The target was a DUF3291 domain-containing protein.

Target sequence: MADAKMHLAELNVGRLAAPTDDPRVAEFMENLDRINGLGKRMPGFVWMMEGSGEPGTGNTEAKIDGDPLYVSNLTVWESVETLEQFVWGTVHKQFYARRQEWFEVLGEMHFVMWWVPVGHKPTLDEALERLEYLKAHGDSDHAFGWAHLTNASKWKDNRCAPVAAE

Starting minibinder sequence: QLLSEREFLRLLRRWAVRQFDRVRAAYEASRAAAGDDEDDEGAMTERELLAWEFEVQDRAYRMVRAYREERRRRRRR

Here is the predicted structure of the unmutated complex.
Amino acid sequence: MADAKMHLAELNVGRLAAPTDDPRVAEFMENLDRINGLGKRMPGFVWMMEGSGEPGTGNTEAKIDGDPLYVSNLTVWESVETLEQFVWGTVHKQFYARRQEWFEVLGEMHFVMWWVPVGHKPTLDEALERLEYLKAHGDSDHAFGWAHLTNASKWKDNRCAPVAAE
Amino acid sequence: QLLSEREFLRLLRRWAVRQFDRVRAAYEASRAAAGDDEDDEGAMTERELLAWEFEVQDRAYRMVRAYREERRRRRRR
Repeated sequence: MADAKMHLAELNVGRLAAPTDDPRVAEFMENLDRINGLGKRMPGFVWMMEGSGEPGTGNTEAKIDGDPLYVSNLTVWESVETLEQFVWGTVHKQFYARRQEWFEVLGEMHFVMWWVPVGHKPTLDEALERLEYLKAHGDSDHAFGWAHLTNASKWKDNRCAPVAAE
Repeated sequence: QLLSEREFLRLLRRWAVRQFDRVRAAYEASRAAAGDDEDDEGAMTERELLAWEFEVQDRAYRMVRAYREERRRRRRR
């Protein structure tokens, strides 16, 4: 039990500002597909929820609350470090100049992470429970955001102990 | 009197770009001051840059959500 390995699960949920036939939304979805494809090639990638015919995009097959504008990506990684390397090395480089554009195509963006046993593949319902828990209770071992990460405790401490420059 | 959603998002976008630029400038200045010393504990790391950028992003989307909730609340009146 003390030696049991855990993997890191991560859910992204966004809400599109317009249907997918809007050219700007379609471009956003194409960028997500490309990024997810690159993610599957990253060291430490374990698994992602498959969509309803969109390889490498993760998926939105099950609609959240019956709302067709919600999109989600659910992934599993070997560690915080491997997810951070993907986000830093790929998402940051490919989305940095365009982050401000996404405010026009997304009205919501939510993140949650949690630990899963090696081999476990979470369902969307499981991931949504973790997101609800994070919203209700804040960071905990059950559900957390970036500020809670053990490998980022130096960053969290720097932000919390001295007043962050704001 | 609430701004329209488009006006709100334009202002938010501009605010967010300024925050991203500030964080990156601080990172670059910190790295320049450290030179090639990768062990300098005072130098801001790429992980710290990433974490601050994600915090800016989180704040921006919280503002979007708050704006839309307030707009919906006013429409019910």

Every structure and effect reported here came from computational prediction rather than measurement.

## Mutant L50->F

Once L50->F was in the binder sequence, predicted affinity was lower. L50, in helix 2, had rested against target V87 and W88, and the mutant could not be placed reliably on the target. An aromatic ring may have been too bulky for a site that accommodated leucine. The starting design remained the parent sequence.

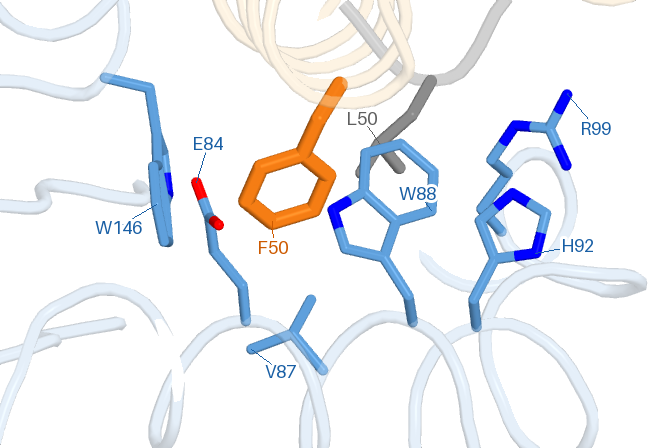
L50->F near target V87, W88 and H92, with the old side chain in gray, the new one in orange and target residues in blue. Only one of the repeated predictions is pictured each time, with dashes for its possible hydrogen bonds; the text counts only contacts that most of the models share.

## Mutant R13->M

The substitution R13->M was made in binder helix 1, and predicted binding declined. R13 had lain against target Q100 and E101 and formed a salt bridge with E104. No dependable binding mode emerged for the mutant, although loss of a positive charge beside two glutamates was a plausible cause. R13 was retained.

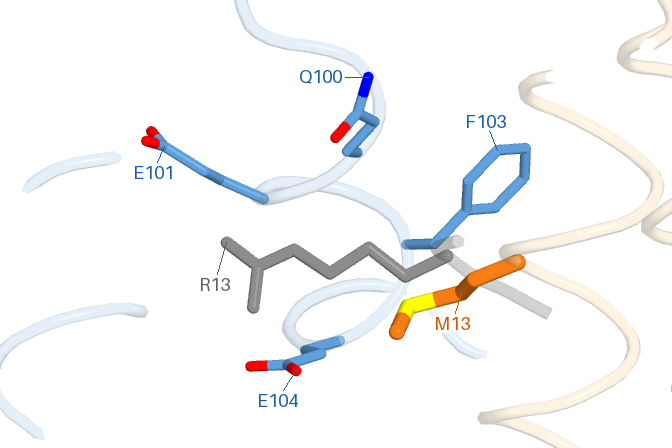
R13->M beside target Q100, E101 and E104.

## Mutant A60->M

Modelled against the target, A60->M showed a loss in affinity and was set aside. The methyl group of A60, in binder helix 2, had contacted target F103. Methionine may have crowded that ring, but the mutant's placement was too uncertain to establish a clash.

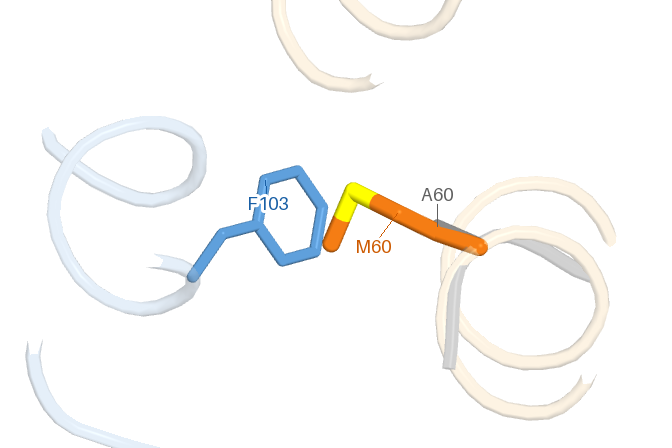
A60->M near target F103, with the mutant laid onto the parent's pose.

## Mutant R13->Y

Computed against the parent sequence, R13->Y was negative for binding and was dropped. The model gave no trustworthy arrangement of the complex. Like methionine, tyrosine could not reproduce the salt bridge to target E104, so both results were consistent with a preference for arginine's charge in this parent.

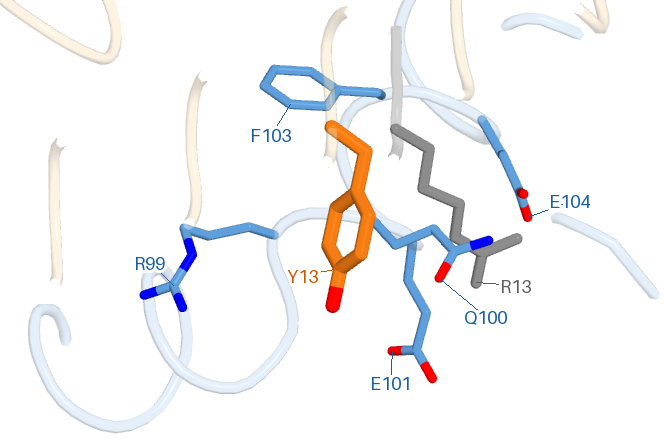
R13->Y beside target Q100, E101, F103 and E104.

## Mutant Q57->F, Y61->R

With Q57->F and Y61->R together, predicted binding was weaker than for the parent sequence, and neither was kept. In binder helix 2, Q57 had only grazed target R99, whereas Y61 had packed against target F103, L106, E108 and M109. Removing that aromatic packing may have been costly, but the mutant's pose was unresolved and neither substitution was tested alone.

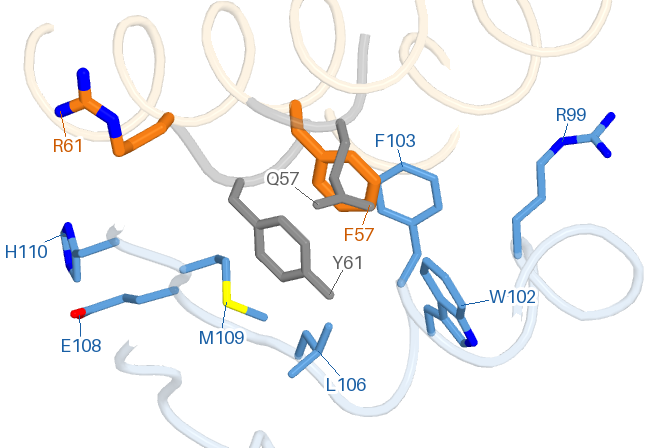
Q57->F and Y61->R among target R99, F103, L106, E108 and M109.

## Mutant E55->V, R68->G

Once E55->V and R68->G were in binder helix 2, expected affinity was lower, and the parent sequence stood. E55 had formed a salt bridge with target R159, while R68 had made only marginal contact with target L106 and G107. Valine removed a charge, and glycine tends to destabilize helices. Either could have contributed, and there was no reliable model of the complex to distinguish them.

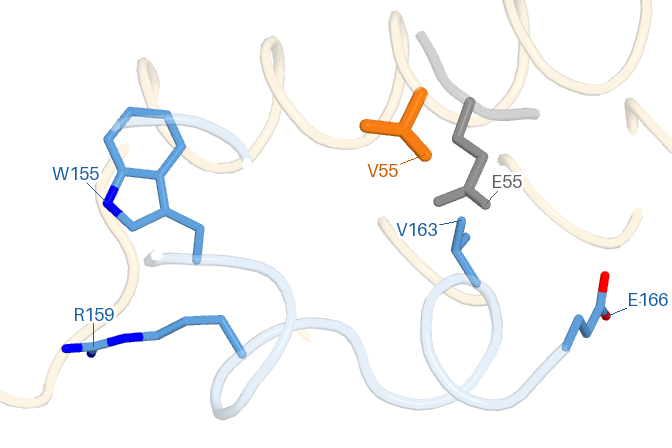
E55->V near target W155 and R159.

## Mutant F54->Q

The binder received F54->Q in helix 2, and the outcome was a large improvement in predicted binding. F54 had packed against target F111 and W146. Q54 hydrogen-bonded to the backbone of both residues and lay against target F111 and G145. Despite its aromatic surroundings, the site thus appeared to favor an amide that could satisfy main-chain polar groups.

The binder also shifted on the target. Its V17 and F20 gained contact with target F103, and its D21 formed a salt bridge with target R99. Meanwhile, binder R13 lost its packing with target Q100 and its salt bridge to E104, and binder F20 left target R99. This mutant became the parent sequence.

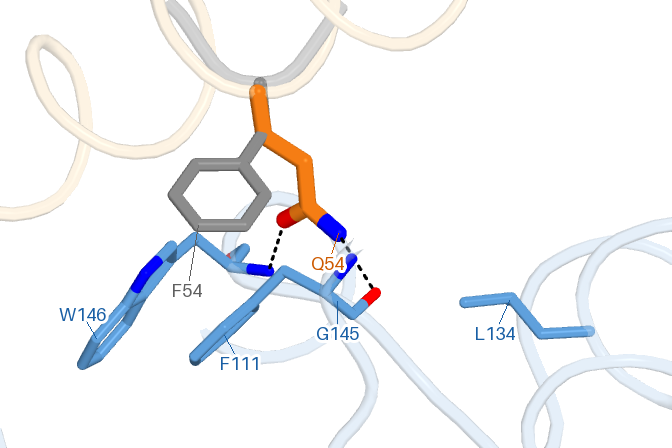
F54->Q with target F111, G145 and W146, the old binder laid onto the new pose.

## Mutant E53->D

Evaluated against the target, E53->D gave a predicted loss in affinity and was discarded. E53, in binder helix 2, had touched and hydrogen-bonded to target H92. The shorter aspartate paired with target R99 instead, and the binder moved, so that its L9 and L12 met target F103 in place of R13, V17 and F20. Since charge was conserved, glutamate's longer reach was probably what mattered.

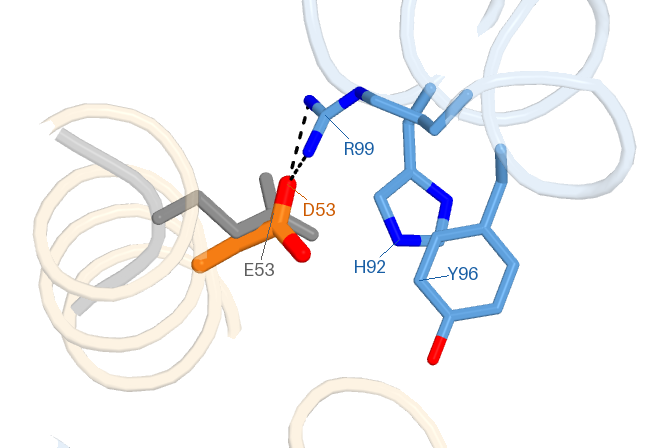
E53->D with target H92, Y96 and R99.

## Mutant R59->Y

The computed effect of R59->Y relative to the parent sequence was negative for binding. R59, in binder helix 2, had contacted target V163 and hydrogen-bonded to its backbone. Tyrosine kept both interactions and added packing against target C160 and P162, so the contacts did not explain the decline. Arginine stayed.

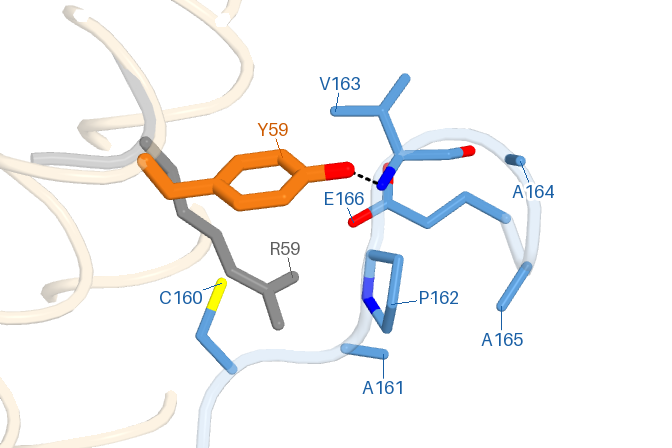
R59->Y beside target C160, P162 and V163.

## Mutant R59->K

R59->K was predicted to bind more weakly than the parent sequence and was not adopted. Lysine lost the interactions with target V163 and only brushed C160, although binder M44 gained contact with target W155. Taken with the tyrosine result, this suggested that neither positive charge nor a backbone hydrogen bond alone could replace arginine.

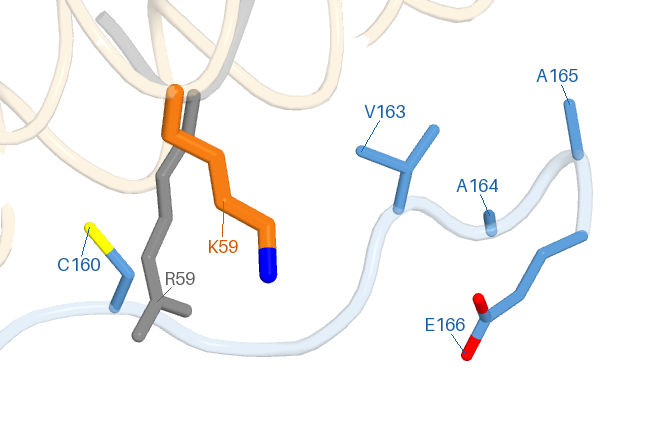
R59->K beside target C160 and V163.

## Mutant F20->L

With F20->L in binder helix 1, predicted affinity was essentially unchanged. Both side chains packed against target F103, suggesting that an aliphatic group could serve this hydrophobic contact about as well as a ring. The parent sequence kept F20.

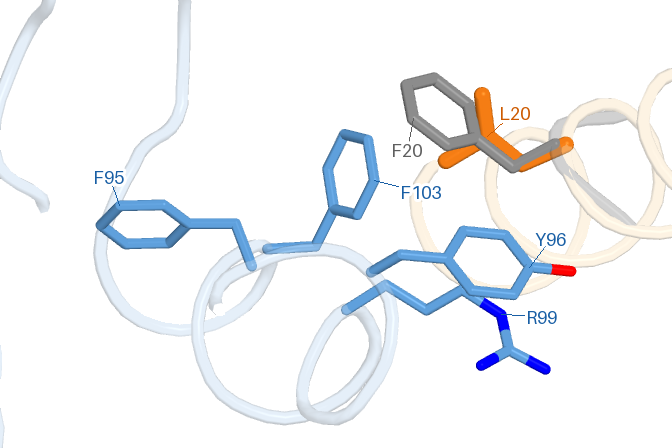
F20->L near target F95, Y96 and F103.

## Mutant R24->H

R24->H was introduced into binder helix 1, and modelled binding improved. Histidine preserved arginine's contact with target Y96 and added a hydrogen bond to target H92. Binder F20, M44 and L50 also gained contacts with target Y96, W155 and H92, respectively. The compact imidazole may have allowed a closer fit while supplying a polar partner. The substitution was carried forward.

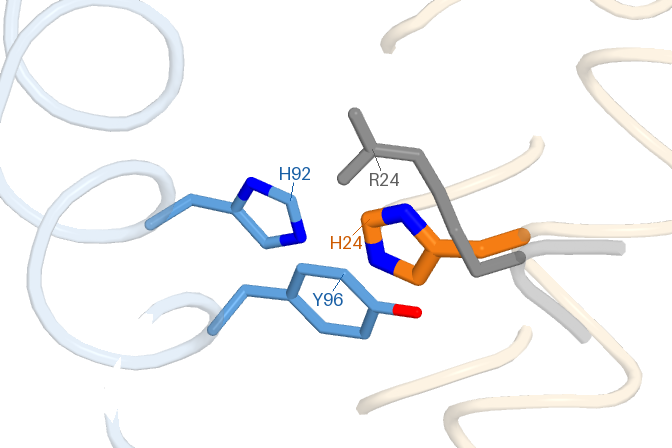
R24->H with target H92 and Y96.

## Mutant F20->Y, V64->L

Modelled against the target, the mutant carrying F20->Y and V64->L showed a gain in affinity. Y20 contacted the same target aromatics as F20, namely F95, Y96 and F103. In binder helix 2, V64 had made no persistent contact, and L64 just reached target G107 and E108. Leucine's greater helix propensity may have helped, but the contacts offered little explanation and neither substitution could be credited separately. Both entered the parent sequence.

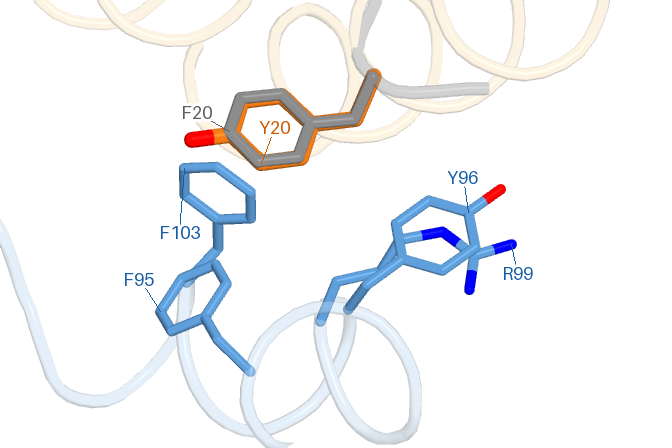
F20->Y among target F95, Y96 and F103.

## Mutant Q54->E

Computed against the parent sequence, Q54->E was unfavorable for binding. Glutamate kept the hydrogen bond to the backbone of target W146 and packed against G145 and W146, but lost its interactions with F111. A new hydrogen bond between binder E48 and target W155 evidently did not compensate. A carboxylate cannot donate a hydrogen bond, so glutamine's ability both to donate and to accept could explain its advantage over glutamate and phenylalanine alike. Q54 was retained.

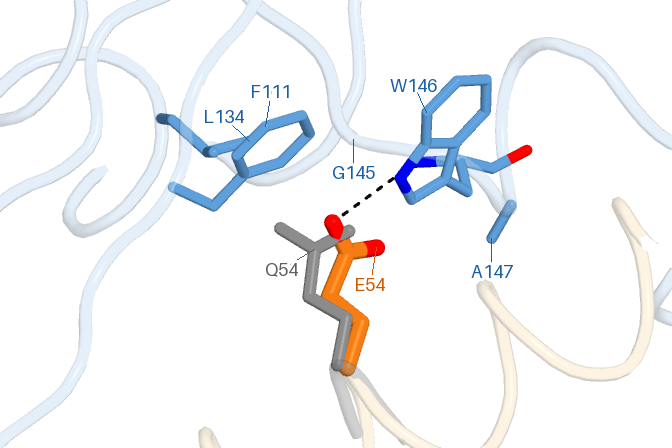
Q54->E with target F111, G145 and W146.

## Mutant R68->K

R68->K was roughly equivalent to the parent sequence in predicted binding and was not carried forward. R68, in binder helix 2, had formed a salt bridge with target E108 while lying near the like charge of target R15. Lysine made no lasting contact, so an attraction and a repulsion may have been removed together.

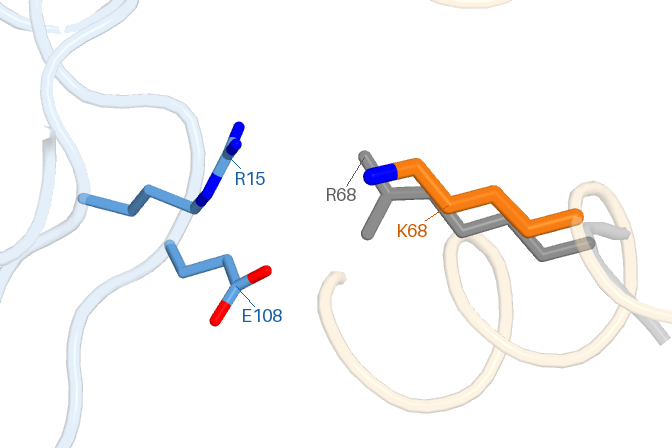
R68->K near target R15 and E108.

## Mutant W52->S

Once W52->S was in binder helix 2, expected affinity stayed about the same. Tryptophan had lain against target W155 and R159. Serine instead hydrogen-bonded to the backbone of target N158, and binder A43 gained a backbone hydrogen bond with target K154. These polar contacts may have offset the lost packing. The parent sequence kept W52.

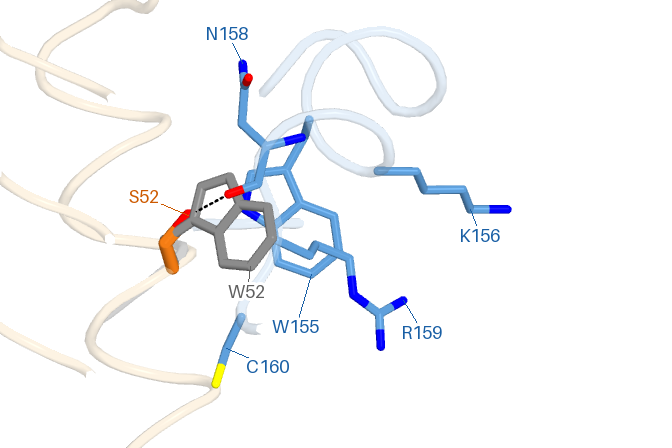
W52->S near target W155, N158 and R159.

## The best design and the target's preferences

The best design carried F20->Y, R24->H, F54->Q and V64->L. Its interface was modelled with confidence, and its predicted binding was far better than that of the starting design.

Final sequence: QLLSEREFLRLLRRWAVRQYDRVHAAYEASRAAAGDDEDDEGAMTERELLAWEQEVQDRAYRMLRAYREERRRRRRR

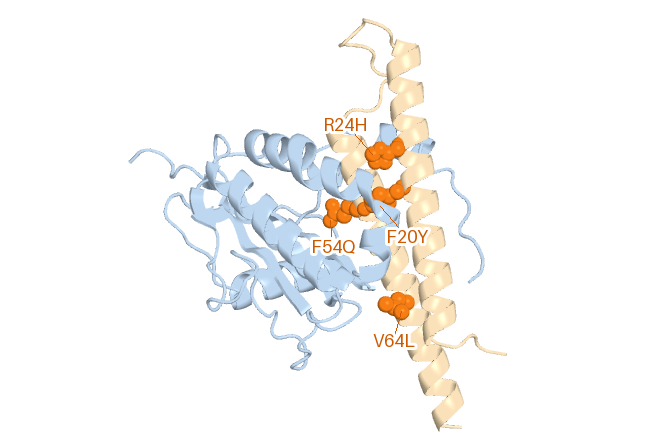
The final complex, with the target in pale blue, the binder in pale orange and side chains that differ from the start as orange spheres.

The predictions most clearly favored a neutral amide at binder position 54, bonded to the backbone of target F111 and W146. They also favored histidine at 24 and glutamate at 53 as hydrogen-bonding partners for target H92, and arginine at 59. Hydrophobic packing came from binder L50 against target V87, W88 and W146, and from binder A16, V17 and Y20 around target F103, with position 20 tolerating several large, mostly nonpolar side chains. Salt bridges joined binder D21 to target R99 and binder R47 to target E81 and E84, although neither position was varied. Positions 52 and 68 each accepted a substitution with little predicted effect.

The predictions disfavored a phenyl ring or a carboxylate at 54, a shorter acid at 53, and tyrosine or lysine at 59. In the starting design, they also disfavored added bulk at 50 or 60 and uncharged replacements for R13. Overall, they favored polar groups with the reach and hydrogen-bonding character to meet specific target partners, set among nonpolar side chains of suitable size.